Scientist: The target is a clostridial [ribosomal protein bS18]-alanine N-acetyltransferase, possibly just one domain of it, and the binder is a 93-residue helical minibinder.

Target: MQPEDVPAVAALEAACFSEPWSEQAFLDALKQPEALMMAAIGMGNNPMGYCGIYLSADEGEITNVAVRPDHRKKGIADAILTDVLSESQKRGARTIYLEVRESNLPAQKLYEKHGFVSCGIRKNFYRKPTEHAIVMSCDLTRRISE

Starting binder: SMEKLLEKMEKVIEKMHEKGLDLSVAYALRNFLRMVKYLYREAKKKGLLKDKDYIKKVKKYLKKIRETAKKHGGEMFKELNDVINQIEDVLLN

In silico complex, binder last:
């Protein structure tokens, strides 16, 4: 993901989340060597979805996963997660963490398909509305790279 | 102890988020803290806690934490900065 992609990615973020990252937040993240931002780009250089992750040595933390509403259920999120986890493993990450709303069962199911398991709760982590986060982790040392 | 100071910093960052710190900034701070924890863990394992390269790398990430929190952290910046100062004291002693 390049700086010129940020306006479109931020618009997609705003369409998907009640507390979206700003354009400046994405630009600030791109400055960090630990940040990996992957987007699935469709026709006309329009992002169909993206995933952001901080890879902090042997651990990583997914910050965002979003797919355009009109492109959901077409395997885009699966493809993006596959690529992010594969790249994370190549960069030496052993464990990837994420948070997901307790009520977001479709996302939890998607993450479970990719090897994530529930490992904790962060009380009242989300706002607008207030909700607990399920913390999930994926052990990349047991993942077969394909 | 360094372990207790790093745990304290994690709790301060969580409290900052509870009090309205933007989620993107909270993730950035957690990333920098995770790098400090990793550097400490590896240096301790190898007996390199006084090594100049280790200390330089930790100070680099502590500077990033300080700058990010000063820019965005509001009233809680002072509490986080105090923890950073204590960590820096441990690095030098």
């Amino acid at each position: 993901m390049q700086p010129e992609d940020v306006p479109a990615v931020a618009a997609l973020e705003a369409a998907c989340f009640s507390e979206p990252w700003s354009e400046q937040a994405f630009l600030d993240a791109l400055k960090q060597p630990e940040a990996l931002m992957m987007a699935a780009i469709g026709m006309g250089n329009n992002p169909m979805g993206y995933c952001g992750i901080y890879l902090s040595a042997d651990e990583g933390e997914i910050t965002n996963v979003a797919v355009r509403p009109d492109h959901r259920k077409k395997g885009i999120a699966d493809a993006i997660l596959t690529d992010v986890l594969s790249e994370s493993q190549k960069r030496g990450a052993r464990t990837i963490y994420l948070e997901v709303r307790e009520s977001n069962l479709p996302a939890q199911k998607l993450y479970e398909k990719h090897g994530f398991v529930s490992c904790g709760i962060r009380k009242n982590f989300y706002r607008k509305p207030t909700e607990h986060a399920i913390v999930m982790s994926c052990d990349l040392t047991r993942r077969i790279s394909e | 102890s360094m372990e207790k100071l790093l745990e304290k910093m994690e709790k301060v960052i969580e409290k900052m988020h509870e009090k309205g710190l933007d989620l993107s900034v909270a993730y950035a701070l957690r990333n920098f803290l995770r790098m400090v924890k990793y550097l400490y863990r590896e240096a301790k394992k190898k007996g390199l806690l006084k090594d100049k390269d280790y200390i330089k790398k930790v100070k680099k990430y502590l500077k990033k934490i300080r700058e990010t929190a000063k820019k965005h952290g509001g009233e809680m910046f002072k509490e986080l900065n105090d923890v950073i100062n204590q960590i820096e004291d441990v690095l030098l002693n």

What is the site like?

Colleague: Target strands present Tyr54, Ser56, Thr63, Arg122 and the acidic Glu59, Glu61 and Glu99. Loops add Trp21, Gln32, Glu34, Ala57, Asp58 and Phe125. The binder's second helix lies across them, flanked by its first and third. All structures and outcomes here are computed, with each edit's effect inferred from a predicted interface rather than measured.

Scientist: Taking the best design so far as the template each time, would R30K+F32Y+R34N help or hurt the interaction?

Colleague: Hurt badly, by prediction. In the template, binder Arg30 pairs with target Glu61 and Glu99, binder Arg34 with target Glu59 and Glu61, and binder Phe32 rests on target Gln32. The mutant cannot be placed reliably. Disturbed charge pairing is a plausible cause, but the edits can't be separated.

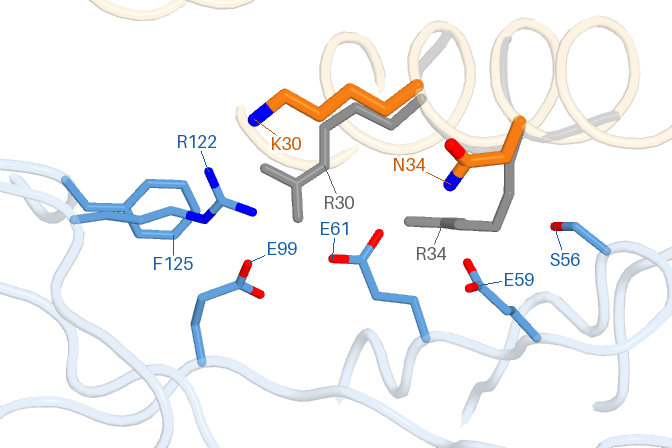
R34N and R30K laid onto the template's pose near target Glu59, Glu61 and Glu99, with old side chains gray, new ones orange and target residues blue. Dashes in these pictures mark polar contacts in a single prediction; the text follows the consensus of the predictions, so the two can differ.

Scientist: How would Y27H+N31S+R34L change engagement with the target?

Colleague: It weakens predicted engagement. Binder His27 reaches target Trp21 but lacks the tyrosine's contact with target Glu61 and hydrogen bond to Glu99. Binder Ser31 loses target Glu34, and binder Leu34 cannot form salt bridges. Any of these losses could contribute.

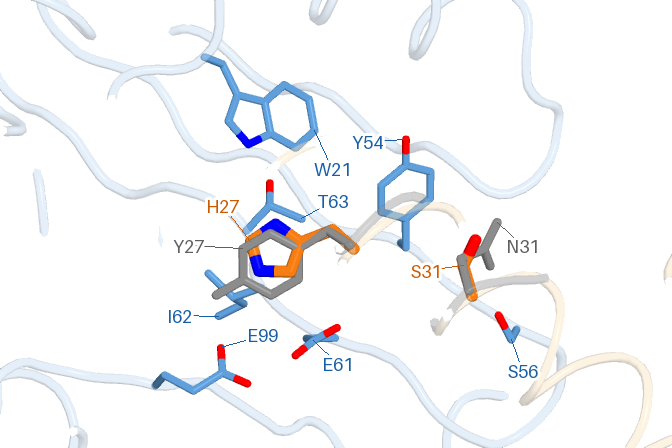
Y27H and N31S near target Trp21, Tyr54, Ser56 and Glu99.

Scientist: I'm thinking about K57E. Worth it?

Colleague: Probably, yes. A gain in binding is predicted, so this becomes the template. Neither side chain, in the binder's third helix, has steady contact with the target, so the contacts don't explain it.

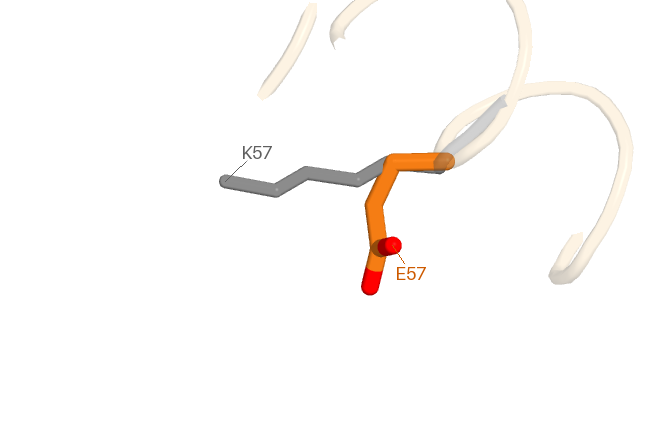
K57E, with no target residue close enough to draw.

Scientist: What does E14D+E18D+M35Q do to affinity?

Colleague: Lowers it, in the prediction. Binder Asp14 forms a salt bridge with target Arg122, which the glutamate only grazes in this template. Binder position 18 stays out of contact, and binder Gln35 lies against target Glu34 and Ser56 as methionine does. No lost contact accounts for the drop.

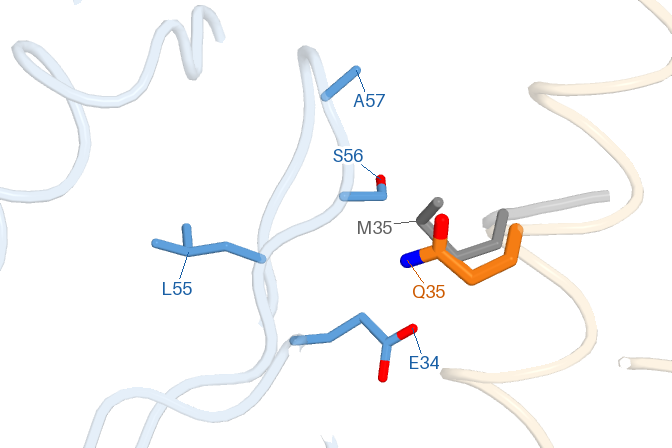
M35Q beside target Glu34, Ser56 and Ala57.

Scientist: Would N31G help or hurt?

Colleague: It is expected to hurt. Binder Asn31 hydrogen-bonds to target Glu34 and Ser56 and nestles against Glu34 and Tyr54. Glycine retains only a backbone bond to Ser56. The amide seems to provide both fit and polar pairing, and glycine also tends to loosen helices.

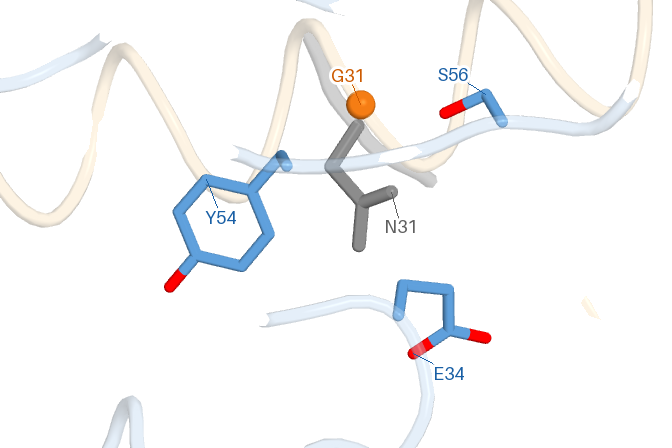
N31G beside target Glu34, Tyr54 and Ser56.

Scientist: How would R41I change engagement?

Colleague: It sharply weakens modelled engagement. Binder Arg41, on the second helix, forms a salt bridge with target Asp58, while the shorter, uncharged isoleucine makes no lasting contact. That suggests this charge pair is an important anchor.

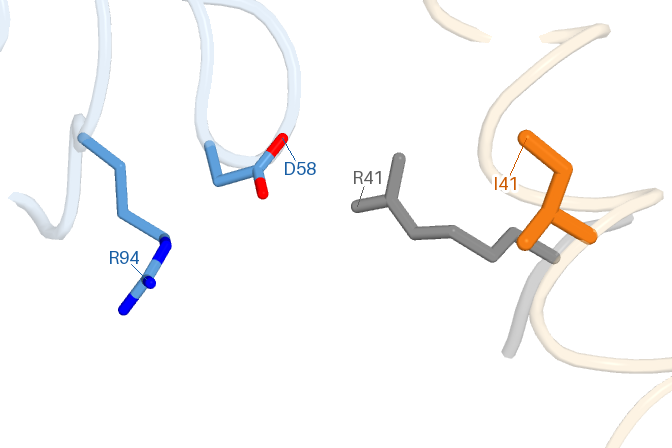
R41I near target Asp58 and Arg94.

Scientist: Is E18D+Y27K+F32W worth it?

Colleague: Probably not; predicted binding falls steeply. No dependable pose emerges. Binder Glu18 has no steady partner, but the mutant also replaces binder Tyr27, which lies over target Tyr54, Glu61 and Thr63, and enlarges the ring facing target Gln32. The blame can't be assigned.

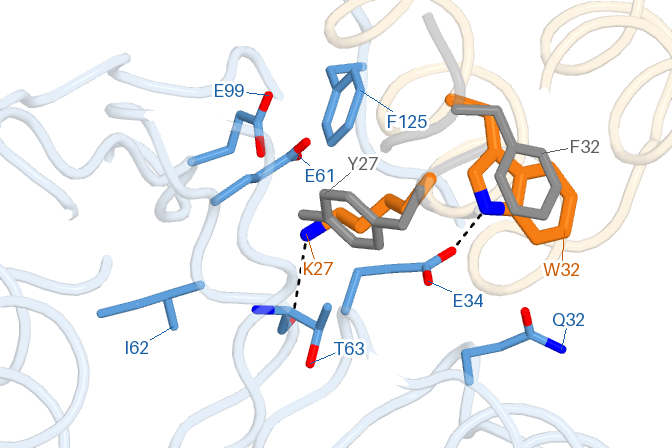
Y27K and F32W near target Gln32, Glu61, Thr63 and Glu99.

Scientist: What does D53K do to affinity?

Colleague: Nothing meaningful; predicted affinity holds steady and the template stays. This position in the binder's third helix has no regular target contact with either charge, which fits the indifference.

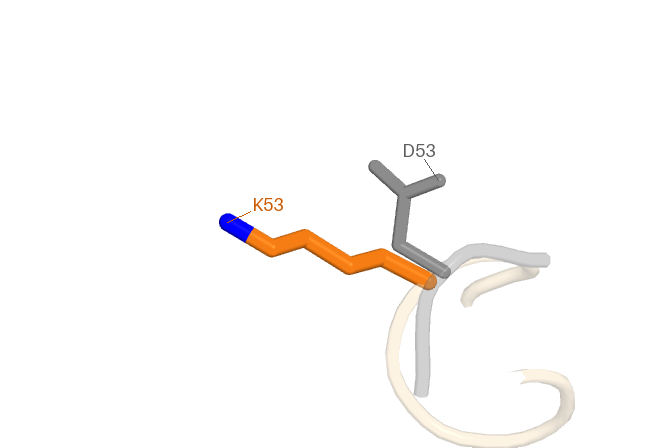
D53K, with no target residue within drawing range.

Scientist: Would E14Q help or hurt?

Colleague: Hurt considerably, the prediction says. Binder Glu14, in the first helix, only brushes target Arg122 here, and glutamine brushes Arg122 and Lys123. The shapes are nearly identical, so I infer that negative charge matters beside these basic residues, even without close contact.

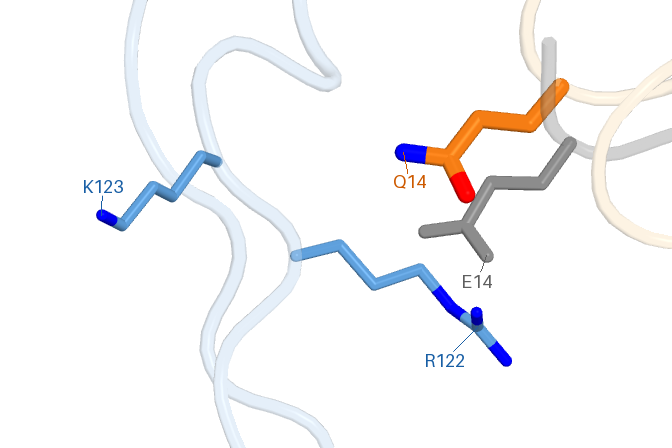
E14Q near target Arg122 and Lys123.

Scientist: How would H17W+Y27H+K64S change engagement?

Colleague: It greatly weakens computed engagement. Binder Trp17 adds contacts with target Arg127 and the backbone of Phe125. But binder His27 again gives up target Glu61 and Glu99, and binder Ser64 loses the lysine's hydrogen bond to target Gln32. Each edit's share is unknown.

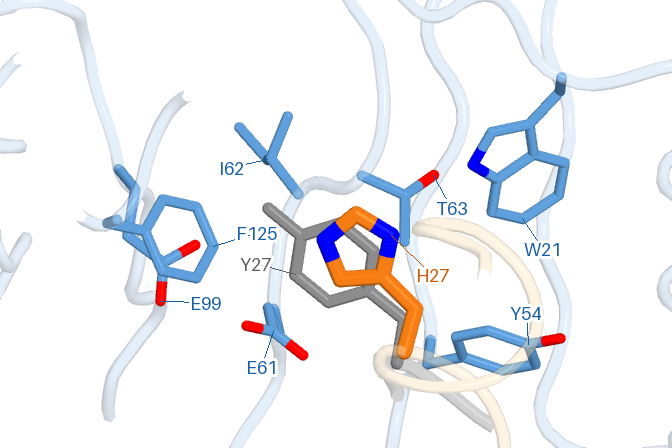
Y27H among target Trp21, Tyr54, Glu61, Thr63 and Glu99.

Scientist: What about V12L+A26L+E75K? Worth it?

Colleague: Probably, yes. Binding is predicted to improve, and all three edits carry forward. Binder Leu26, in the second helix, reaches target Phe125, which alanine doesn't, while binder positions 12 and 75 stay off the interface. Leucine against an aromatic ring is an appealing explanation, but no mutant isolates it.

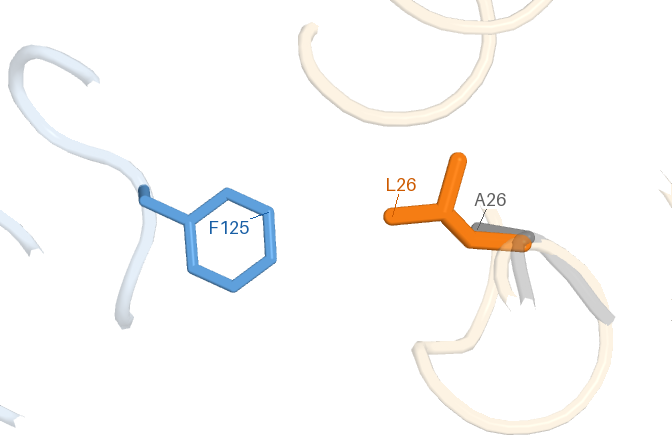
A26L beside target Phe125.

Scientist: What does K19F+V36I do to affinity?

Colleague: Raises it, as modelled, so both join the template. Neither position holds a contact with the target before or after, and binder Tyr27 even loses its hydrogen bond to target Glu99. The contacts leave this gain unexplained.

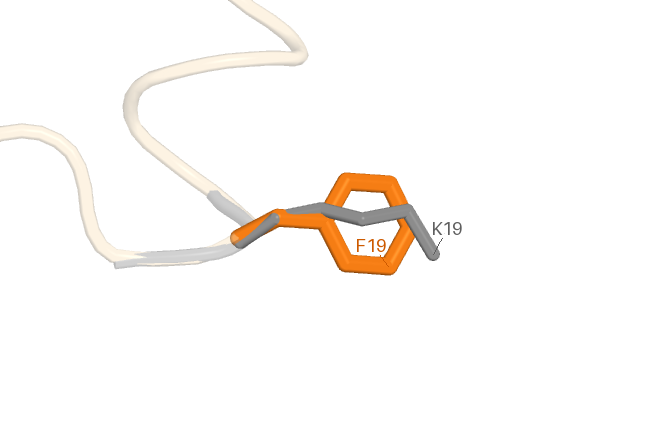
K19F, with no target residue near enough to show.

Scientist: Would S24T+N31Q+M35F help or hurt?

Colleague: They are predicted to hurt a lot. Binder Thr24 adds target Ala25 to its contact with Trp21, and binder Phe35 keeps methionine's partners. Binder Gln31 bonds to the backbone of target Leu55 but loses Glu34, and binder Tyr61 loses its hydrogen bond to that glutamate too. Together, the larger side chains may disturb a close fit.

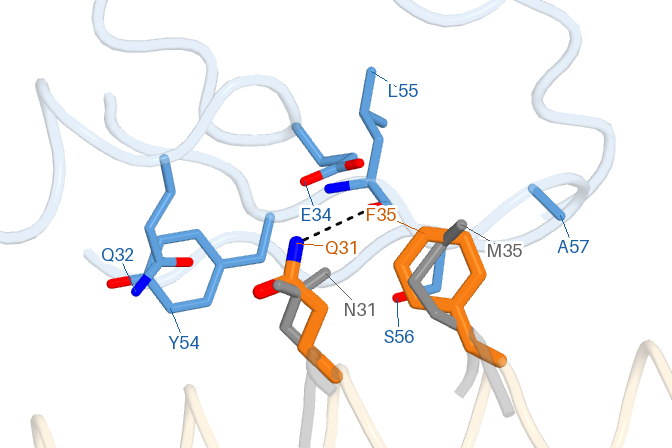
N31Q and M35F near target Glu34, Tyr54, Leu55 and Ser56.

Scientist: How would L21F change engagement?

Colleague: It strongly weakens predicted engagement. In this binder loop, either side chain only skims target Arg127, and contacts are actually gained elsewhere. The interface offers no clear reason.

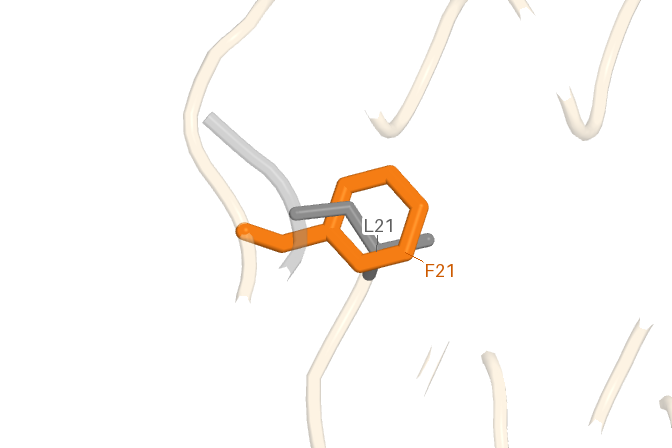
L21F, with no target residue close enough to appear.

Scientist: I'm considering R34Q. Worth it?

Colleague: Probably not; a large fall in binding is expected. Binder Arg34 makes a salt bridge with target Glu61 and a hydrogen bond to Ser56. Glutamine trades those for a hydrogen bond to target Glu59, and binder Asn31 loses its bond to target Glu34. A neutral amide appears a poor substitute for positive charge in this acidic patch.

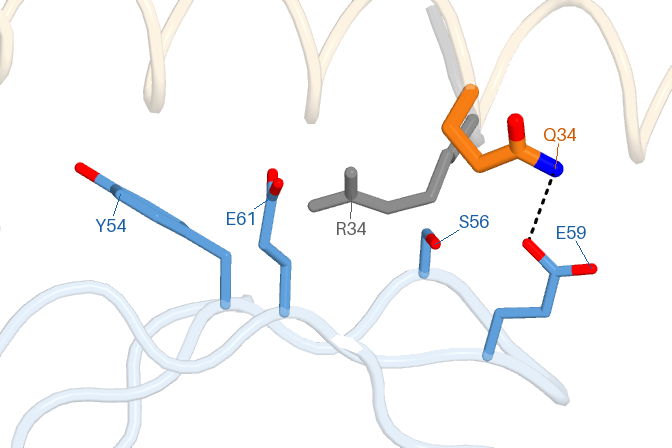
R34Q beside target Ser56, Glu59 and Glu61.

Scientist: What does M35W+Y61K do to affinity?

Colleague: Lowers it substantially, by prediction. Binder Trp35 adds a bond to the backbone of target Leu55, and binder Lys61 swaps tyrosine's packing and hydrogen bond with target Glu34 for a salt bridge. However, binder Asn31, Arg34 and Lys64 lose hydrogen bonds to target Glu34, Ser56 and Gln32, respectively. That disruption may outweigh the gains.

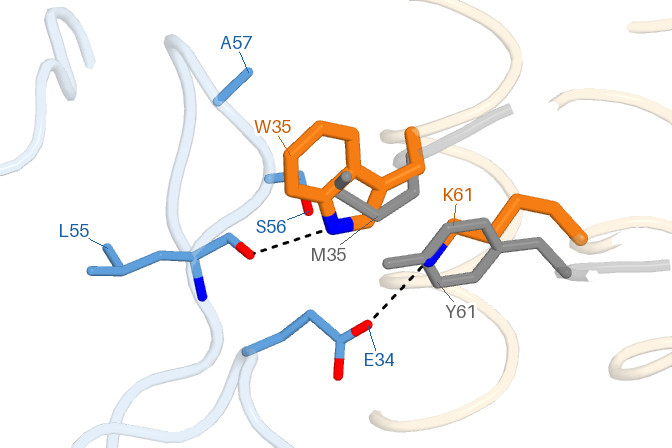
M35W and Y61K near target Glu34, Leu55, Ser56 and Ala57.

Scientist: Would E14P help or hurt?

Colleague: Hurt severely, in the model. In this template binder Glu14 forms a salt bridge with target Arg122. Proline removes it, and binder His17 comes away from target Phe125. As with glutamine, lost charge is a likely cause, and proline may also distort the helix.

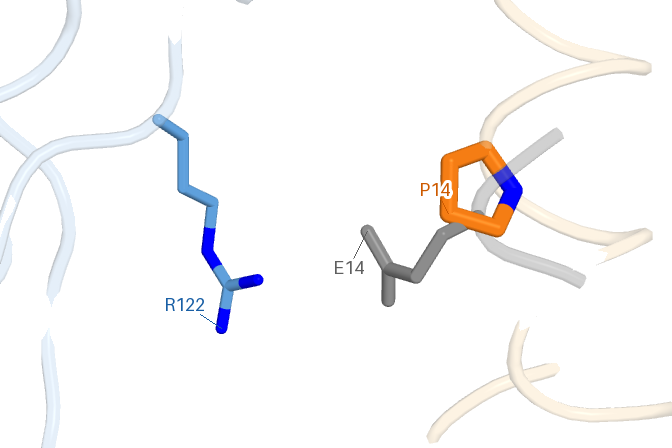
E14P near target Arg122.

Scientist: How would S24V+R34F+R41K change engagement?

Colleague: Predicted engagement is far weaker. There is no trustworthy pose to inspect. The mutant alters binder Ser24, which rests on target Trp21, and the arginines paired with target Glu61 and Asp58. Removing the charge at binder position 34 could suffice, given R34Q, so lysine at 41 can't be judged alone.

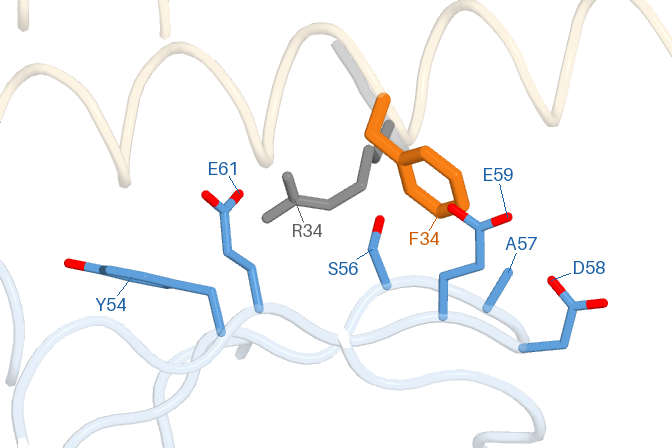
R34F near target Ser56, Asp58, Glu59 and Glu61.

Scientist: Is L26M+R30A+R41T worth it?

Colleague: Probably not; binding is predicted to drop heavily. Again the placement is uncertain. Alanine and threonine cannot make the arginines' salt bridges to target Glu61, Glu99 and Asp58. That seems a likelier cause than methionine replacing leucine beside target Phe125, though the edits come together.

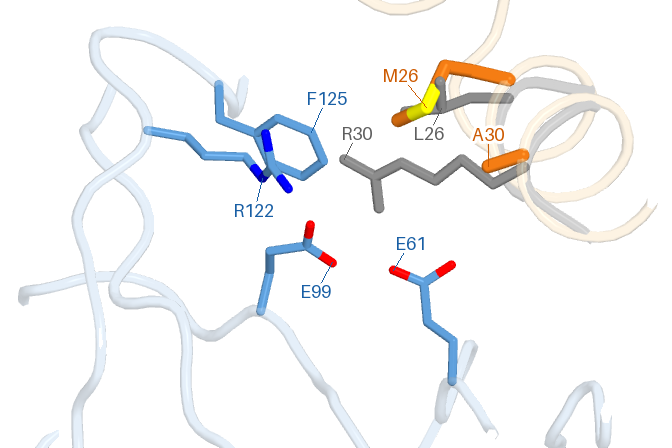
R30A and L26M laid onto the template's pose near target Glu61, Glu99, Arg122 and Phe125.

Scientist: Which design comes out best?

Colleague: The one carrying V12L+K19F+A26L+V36I+K57E+E75K. It is predicted to bind far better than the start, with a confidently modelled interface, although Leu26 is its only edited residue in steady contact with the target.

Final binder: SMEKLLEKMEKLIEKMHEFGLDLSVLYALRNFLRMIKYLYREAKKKGLLKDKDYIKEVKKYLKKIRETAKKHGGKMFKELNDVINQIEDVLLN

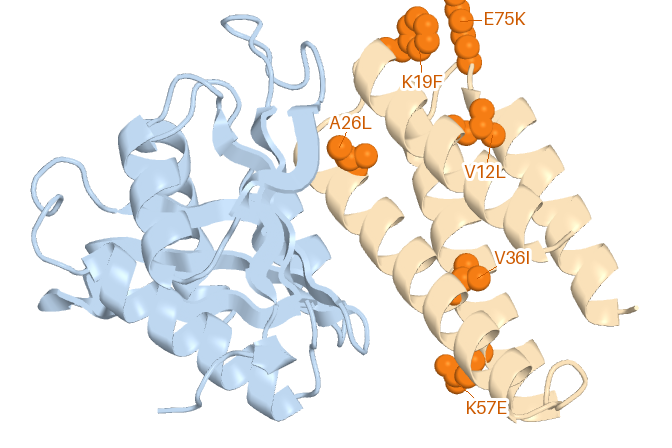
The final complex, with the target pale blue, the binder pale orange and side chains that differ from the start as orange spheres.

Scientist: So what does this target want from a binder?

Colleague: The predictions favor matched charges: binder Arg34 against target Glu61, Arg41 against target Asp58, and an acid at binder position 14 near target Arg122. They also favor the small amide of binder Asn31 between target Glu34 and Ser56. Single edits support each of these.

Other preferences are less certain because they rest on contacts and combined edits. Binder Arg30 pairs with target Glu61 and Glu99, and the ring of binder Tyr27 covers target Trp21, Tyr54 and Thr63. Binder His17, Leu23 and Leu26 gather around target Phe125. Binder Met35 and Tyr38 pack near target Ala57, while binder Tyr61 and Lys64 offer hydrogen bonds to target Glu34 and Gln32.

The predictions argue against neutralizing the paired charges, or putting proline at binder position 14, phenylalanine at 21 or glycine at 31. Bulky rings at 35 are suspect too, and a new contact is no guarantee of better predicted binding when the surrounding hydrogen bonds give way.